Designing a minibinder against a Cro/C1-type helix-turn-helix domain protein

The site on this Cro/C1-type helix-turn-helix domain protein posed a problem of mixed chemistry. Leucine, isoleucine, phenylalanine and cysteine side chains lay among lysines, threonines and acidic residues, so a binder had to cover nonpolar surface while accommodating the charges beside it. Every structure and binding outcome described here came from computational prediction, and none was measured.

Target sequence: MNKFKKMRFKTSLNQTDLAKILDIKLPTYSSYEQGKREPKLENLKKIATFYCIPLDELVGYEFDEDVYQYYQEKLKRYTHDDNR

Starting binder, 81 residues: SEKEKRRKILEQMLAEVEKAGGDDLQALRRVFVQLRRFLSDRGLFGKYIESIREIVKAVRKGDSEELSKALKKVIKELLKQ

Predicted structure:
Amino acid sequence: MNKFKKMRFKTSLNQTDLAKILDIKLPTYSSYEQGKREPKLENLKKIATFYCIPLDELVGYEFDEDVYQYYQEKLKRYTHDDNR
Amino acid sequence: SEKEKRRKILEQMLAEVEKAGGDDLQALRRVFVQLRRFLSDRGLFGKYIESIREIVKAVRKGDSEELSKALKKVIKELLKQ
């Protein structure tokens, strides 16, 4: 089952009512559940906002916070040293 | 009773919105999660579709005052049931 359909089924909303909440045309939203279209960024933001989940989770992107913080800290050191 | 349990849940949500005021966006977002679950579990979205659309818009804008007003409206309407 497509992830958009799975999430909607947990809410007891039908496609028409969910599309209204999201301000997305029903045929467009229906195409997401069928896998015929990928949502553009604007519509991904609408969907993520309603479900109160990060975009990463919605699109299946695994973000590693520890690795990110490590490289941000390391980058600050290089930036400071280079600017001297 | 189920009616009394509903009322306690709604009163807690309303208290959290009032505690957050118009400036604690994260607290208000947590109340929206609770409200969405409350509506989902009870099949109550249909009456509140436009109100939930307004809440989602306020969340996307990061507008704590607008979000607070929109949440209170729905919660107070549910409390009148």

The starting binder met the target through its helices 2 and 3. On helix 2, F32 and V33 lay against target C52, R36 reached target F50 and Y51, and S40 reached target K10. On helix 3, F45, I49, I52, V56 and V59 supplied nonpolar packing, while R53 and R60 formed salt bridges with target D23 and E42, respectively. All substitutions were in the binder. Each mutant was made from the best design so far and compared with it, and its substitutions were carried forward only where stated.

Mutant 1. Binding-wise, the S40->H variant was predicted to be severely impaired. The serine, on helix 2, had hydrogen-bonded to the backbone of target K10. With histidine there, no reliable complex could be modelled, so there were no new contacts to explain the result. The larger ring may have been hard to accommodate as the starting binder sat on the target.

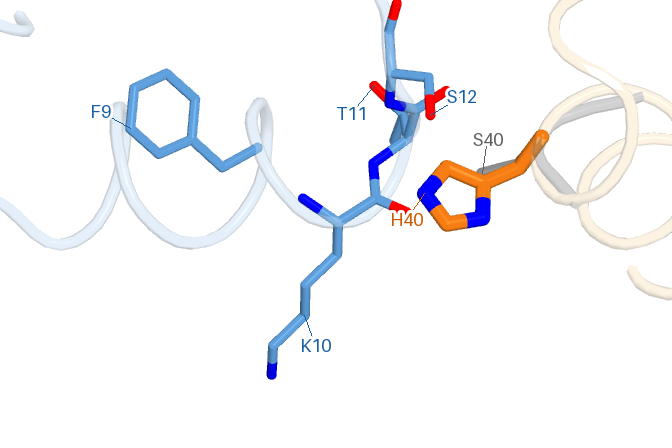
S40->H, laid onto the earlier design's pose, near target K10, T11 and S12, with the old side chain in gray, the new one in orange and target residues in blue. In every panel, a dashed line is a polar contact in that particular model; the description keeps to bonds found in a majority of the models.

Mutant 2. The bottom line on R36->L with I49->L was much poorer predicted binding. Binder R36 had packed against target F50 and Y51 and hydrogen-bonded to their backbone, while I49 had rested on target D17, K20 and I21. Leucine could not supply those hydrogen bonds at 36, and it changed the side-chain shape at 49. The mutant had no trustworthy binding pose, and the two effects could not be separated.

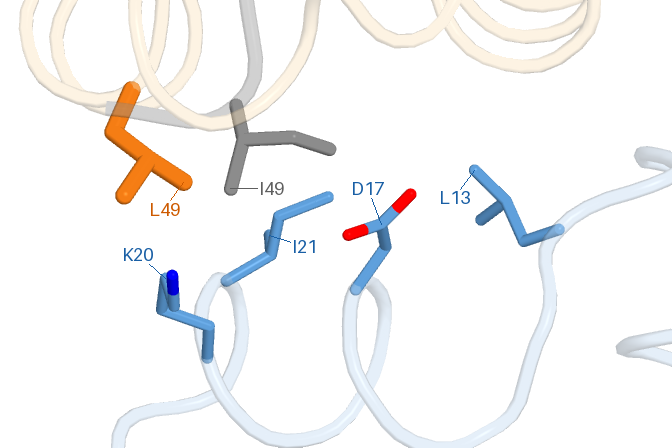
I49->L with target L13, D17, K20 and I21.

Mutant 3. Against the target, the V33->T form was predicted to perform better than the starting design. Valine on helix 2 had packed against C52, in a target loop, whereas threonine only grazed it. Threonine has nearly the shape of valine, with a hydroxyl in place of one methyl, and may have suited a partly exposed position. The lighter contact did not itself explain the gain. V33->T was carried forward.

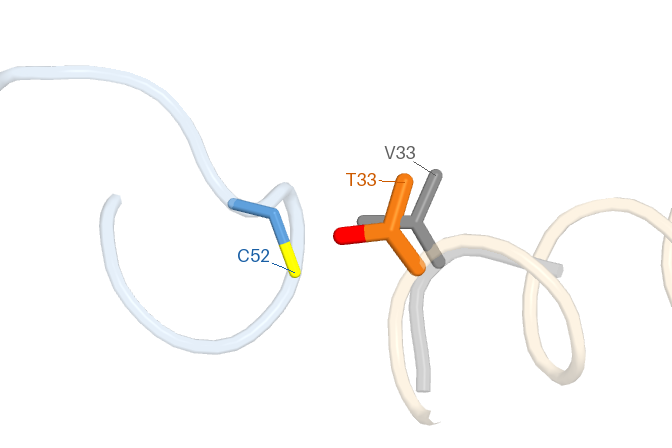
V33->T beside target C52.

Mutant 4. What I49->L did to this binder was to lower its predicted affinity sharply. Isoleucine on helix 3 had covered target D17, K20 and I21, and with leucine no convincing pose emerged. The two residues are equally large and similarly nonpolar, but isoleucine branches at the beta carbon and leucine one carbon farther out. This suggested that the position was sensitive to shape.

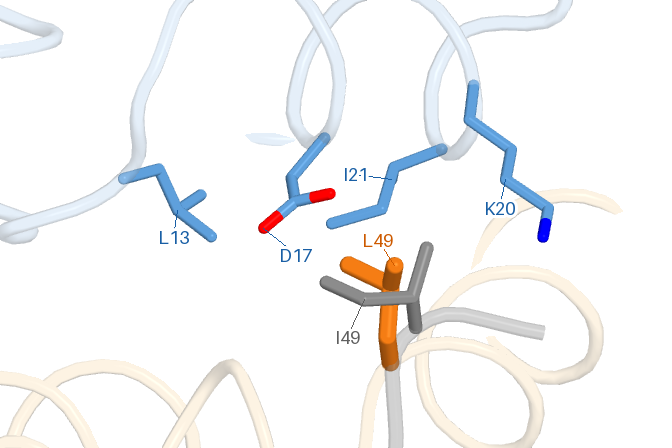
I49->L facing target D17, K20 and I21.

Mutant 5. As a result of R36->L, F45->A, R53->A and R60->V, much of the predicted affinity was lost. The set removed the groups that had hydrogen-bonded to the backbone of target F50 and Y51, the ring that had covered target L13 and F50, and the salt bridges to target D23 and E42. No dependable complex was obtained, and with so much removed at once, no single substitution could be blamed.

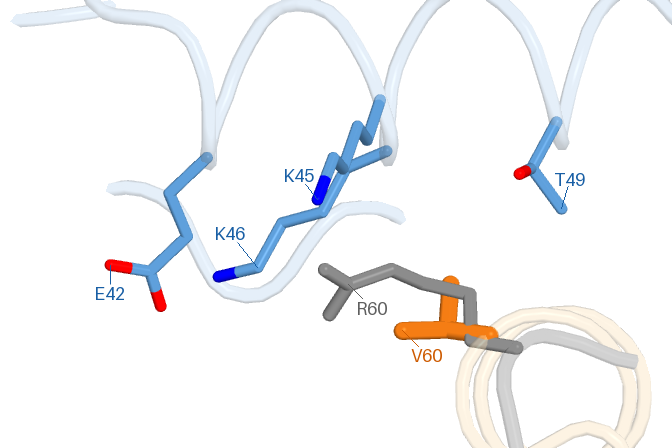
R60->V with target E42, K45, K46 and T49.

Mutant 6. Binding-wise, the F45->A variant was computed to be badly impaired. Phenylalanine on helix 3 had spanned target L13 and F50. Alanine still touched L13 but no longer reached F50. Since this was the only substitution, the likely explanation was that a methyl group left unfilled the nonpolar space that the ring had occupied.

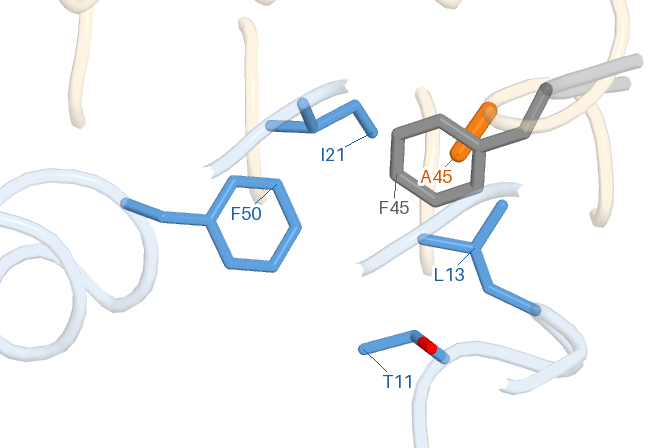
F45->A with target T11, L13, I21 and F50.

Mutant 7. The bottom line on S40->E, F45->Y, I49->T and R60->M was poorer predicted binding. Glutamate at 40 lay against target T11, as serine did in the best design so far. Tyrosine at 45 kept target L13 and F50 and added T11. Threonine at 49 held target D17 and I21 but lost K20. Methionine at 60 gave up the salt bridge to target E42 and the contact with T49, lying along target K45 and K46 instead. Reduced packing at 49 was one plausible cost, although no substitution was isolated.

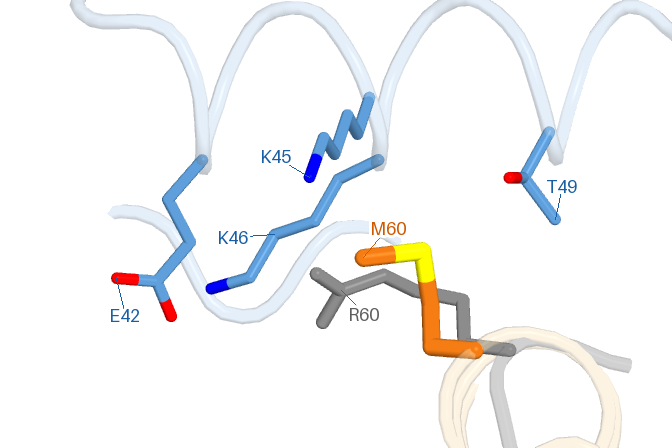
R60->M with target E42, K45, K46 and T49.

Mutant 8. Against the target, the form with R53->K and R60->E was predicted to perform worse than the best design so far. Lysine at 53 preserved both the packing on target I21 and D23 and the salt bridge to D23, which binder K57 now also joined. Glutamate at 60 lost target E42 and K46 and kept only T49. The contacts pointed toward position 60, where a shorter, acidic side chain covered less surface and could not pair with E42, but the lysine could not be cleared.

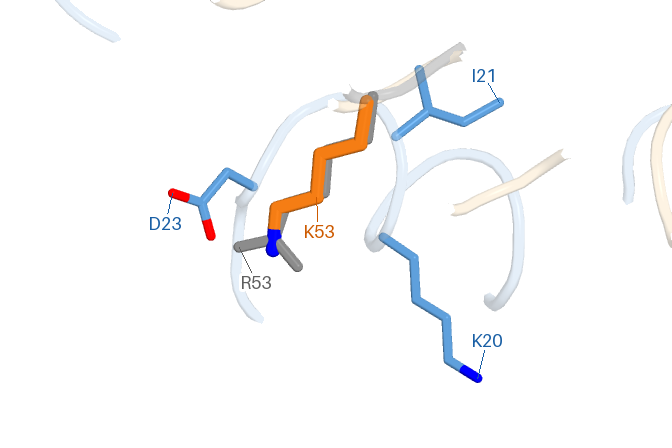
R53->K with target K20, I21 and D23.

Mutant 9. What R53->D did to this binder was to lower its expected affinity greatly. Arginine on helix 3 had packed on target I21 and paired with target D23. The aspartate mutant gave no reliable pose. Beyond removing the salt bridge, it would have placed a negative charge near D23 and beside nonpolar I21, so repulsion and poor solvation were reasonable suspects.

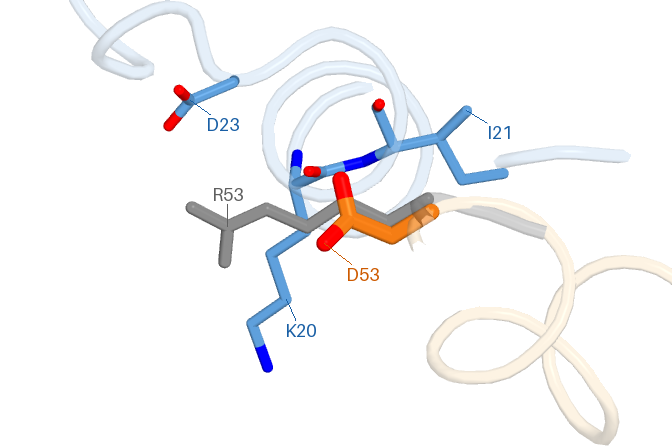
R53->D, laid onto the earlier design's pose, near target K20, I21 and D23.

Mutant 10. As a result of R36->I and R60->M, predicted affinity was gained. Isoleucine at 36 gave up arginine's backbone hydrogen bonds and its contact with target Y51, and packed on target F50 and C52. Methionine at 60 lost target E42 and T49 and lay along target K45 and K46, whose hydrocarbon stems can accept a flexible nonpolar partner. Nearby contacts also shifted: binder F32 moved from target F50 to T49, F45 added target T11, R53 added target K20, and V56 lost target T49. Nonpolar packing apparently made up for the lost polar bonds, and removing two positive charges may have helped at this lysine-rich site. Neither substitution could be credited alone, and both were carried forward.

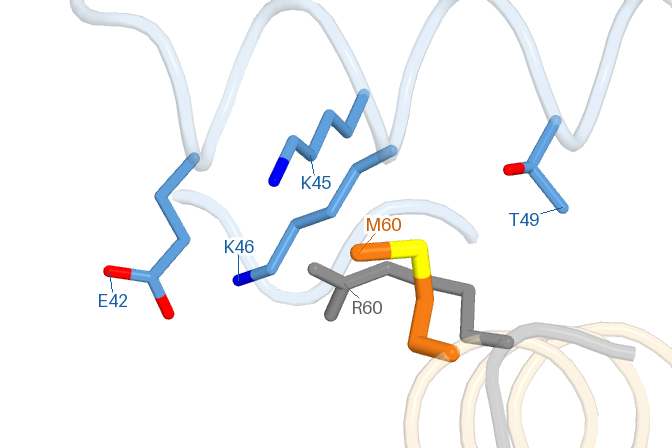
R60->M near target E42, K45, K46 and T49.

Mutant 11. Binding-wise, the variant with L25->F, F45->D, S51->D and R53->A was predicted to be heavily impaired. Binder positions 25 and 51 made no stable target contact before or after. Aspartate at 45 lost all of the ring's packing on target T11, L13 and F50, although binder L44 now touched L13. Alanine at 53 kept target I21 but lost the D23 salt bridge, along with the packing and backbone hydrogen bond to target K20. Given mutant 6, losing the ring was probably a major cost.

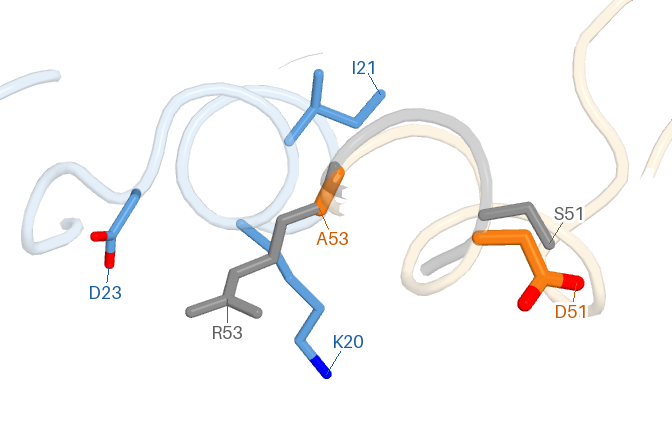
R53->A and S51->D, with target K20, I21 and D23.

Mutant 12. The bottom line on I36->L, F45->M, I49->N and I52->P was far poorer predicted binding. The binder adopted a different pose, in which leucine at 36 lay on target L13, I21 and F50 instead of F50 and C52. Methionine at 45 only brushed target I21. Positions 49 and 52 lost their steady contacts, including the packing of I52 on target I21 and F50. Much of the nonpolar face of helix 3 had been replaced, and proline, which lacks a backbone NH, may also have distorted that helix.

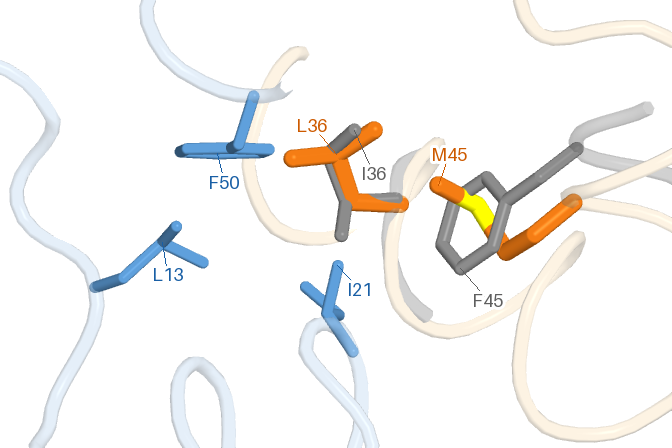
I36->L and F45->M, with the old binder laid onto the new pose, near target L13, I21 and F50.

Mutant 13. Against the target, the form with R6->A and I49->L was computed to perform worse than the best design so far. Position 6, on binder helix 1, made no lasting target contact with either side chain. Leucine at 49 kept target D17 and I21 but lost K20, and binder R53 shifted its packing from K20 to target D23. Together with mutant 4, this made the leucine the likelier cause.

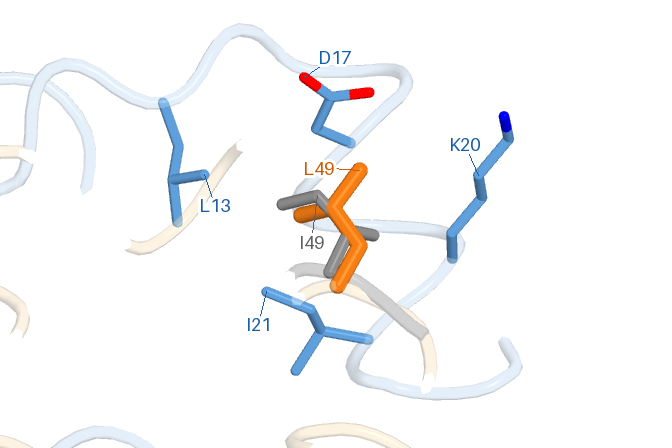
I49->L beside target L13, D17, K20 and I21.

Mutant 14. What S40->H, Y48->F, R53->A and L71->M did to this binder was to raise its predicted affinity. Serine at 40 no longer had a steady contact in the best design so far, and histidine formed a hydrogen bond to the backbone of target K10. Alanine at 53 kept only target I21, giving up K20 and the D23 salt bridge. Positions 48 and 71 had no steady target contact in either form, so any effect from them was presumably indirect. The new hydrogen bond was a plausible contributor but was not isolated. The contrast with mutant 1 suggested that the fit of histidine depended on the surrounding substitutions. All four were carried forward.

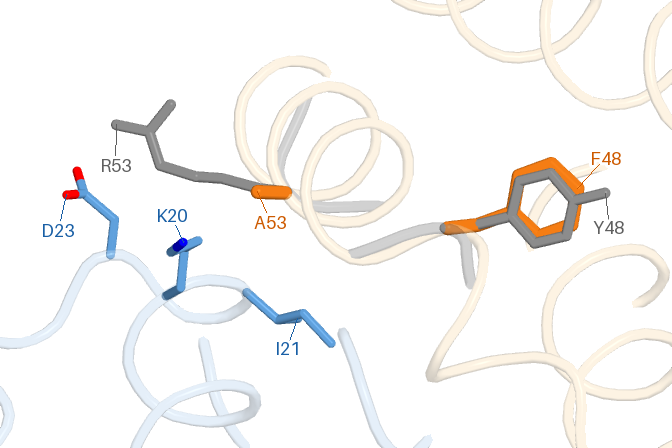
R53->A and Y48->F, with target K20, I21 and D23.

Mutant 15. As a result of F32->A, F45->D, I49->L and M60->L, a large amount of predicted affinity was lost. Alanine at 32 no longer reached target T49 or C52. Aspartate at 45 hydrogen-bonded to target S12 and touched L13, but lost T11 and F50. The leucines at 49 and 60 lost target K20 and T49, respectively. Binder H40 also lost its bond to target K10, and binder E50 lost a salt bridge to target K20 that was present in the best design so far. The new hydrogen bond evidently could not offset such widespread losses.

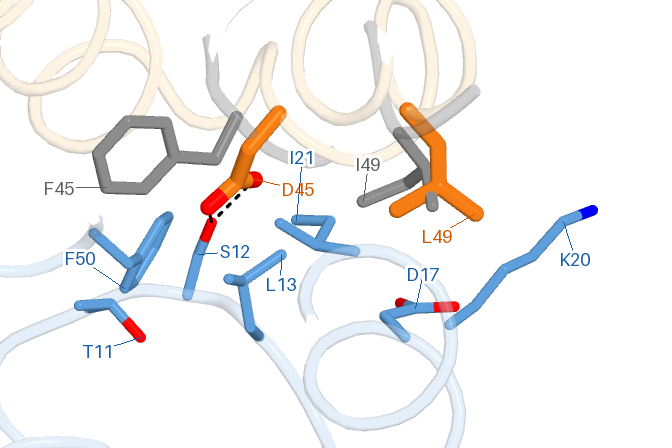
I49->L and F45->D, with target S12, L13, D17, K20, I21 and F50.

Mutant 16. Binding-wise, the I49->L variant of the best design so far was predicted to be impaired. Leucine again kept target D17 and I21 and lost K20, and the salt bridge from binder E50 to K20 disappeared as well. As the sole substitution, it suggested that isoleucine's shape let it pack against the lysine stem, perhaps also holding that side chain within reach of E50.

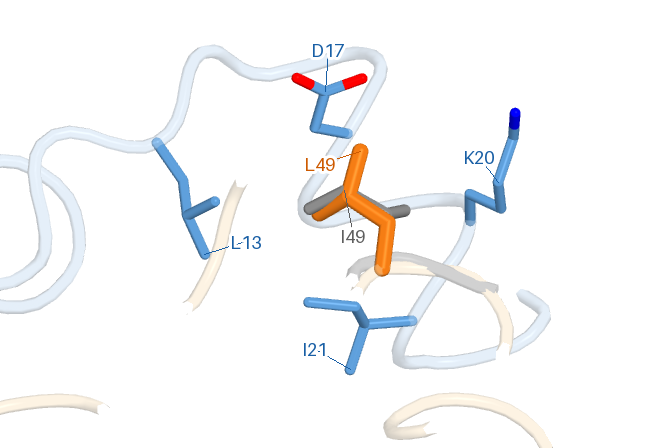
I49->L near target D17, K20 and I21.

Mutant 17. The bottom line on I49->L with M60->V was poorer predicted binding. Leucine at 49 once more lost target K20 while keeping D17 and I21. Valine at 60 touched target K45, K46 and T49, just as methionine had, and binder V56 gained T49. The known cost of the leucine could have accounted for the result, leaving the effect of valine unresolved.

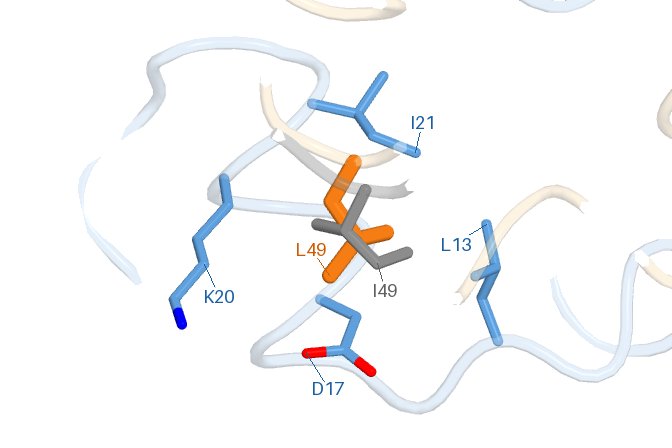
I49->L with target L13, D17, K20 and I21.

The best design overall was mutant 14, which carried V33->T, R36->I, S40->H, Y48->F, R53->A, R60->M and L71->M. It was predicted to bind far better than the starting design, and its interface was modelled with confidence.

Final sequence: SEKEKRRKILEQMLAEVEKAGGDDLQALRRVFTQLIRFLHDRGLFGKFIESIAEIVKAVMKGDSEELSKAMKKVIKELLKQ

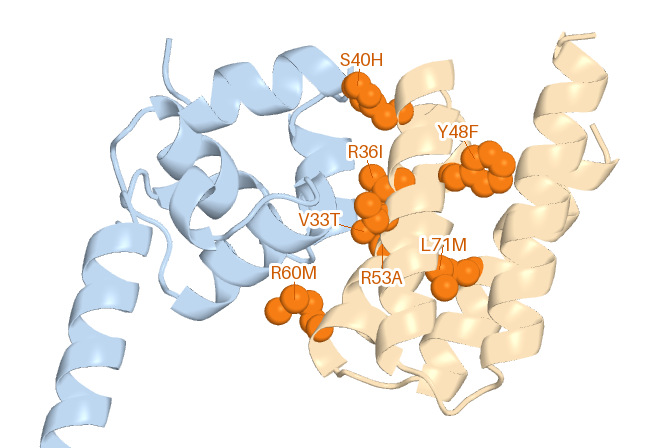
The whole final complex, with the target in pale blue, the binder in pale orange and the side chains that differ from the start as orange spheres.

The predictions favored a well-fitted nonpolar face centred on target L13, I21 and F50. The clearest preferences were for a large ring at binder 45, where phenylalanine covered target T11, L13 and F50, and for isoleucine at 49, which reached target K20 as well as D17 and I21. Binder I52, V56 and V59 continued this face across target I21, F50 and T49, although none was tested alone. Near target C52, the models favored small, polar threonine at 33, alongside the packing of binder F32 and I36.

Around that face, the favored design had methionine at 60 along target K45, K46 and T49, alanine at 53 against target I21, and E50 paired with target K20. Histidine at 40 reached the backbone of target K10, but was favored only in company with other substitutions. The starting arginines at 36, 53 and 60 all proved replaceable in combination, so their polar bonds appeared dispensable. The predictions argued against a small or acidic residue at 45, leucine at 49 and aspartate at 53 near target D23. With less certainty, because other substitutions accompanied them, they also argued against polar residues at 49, glutamate at 60, alanine at 32 and proline within helix 3.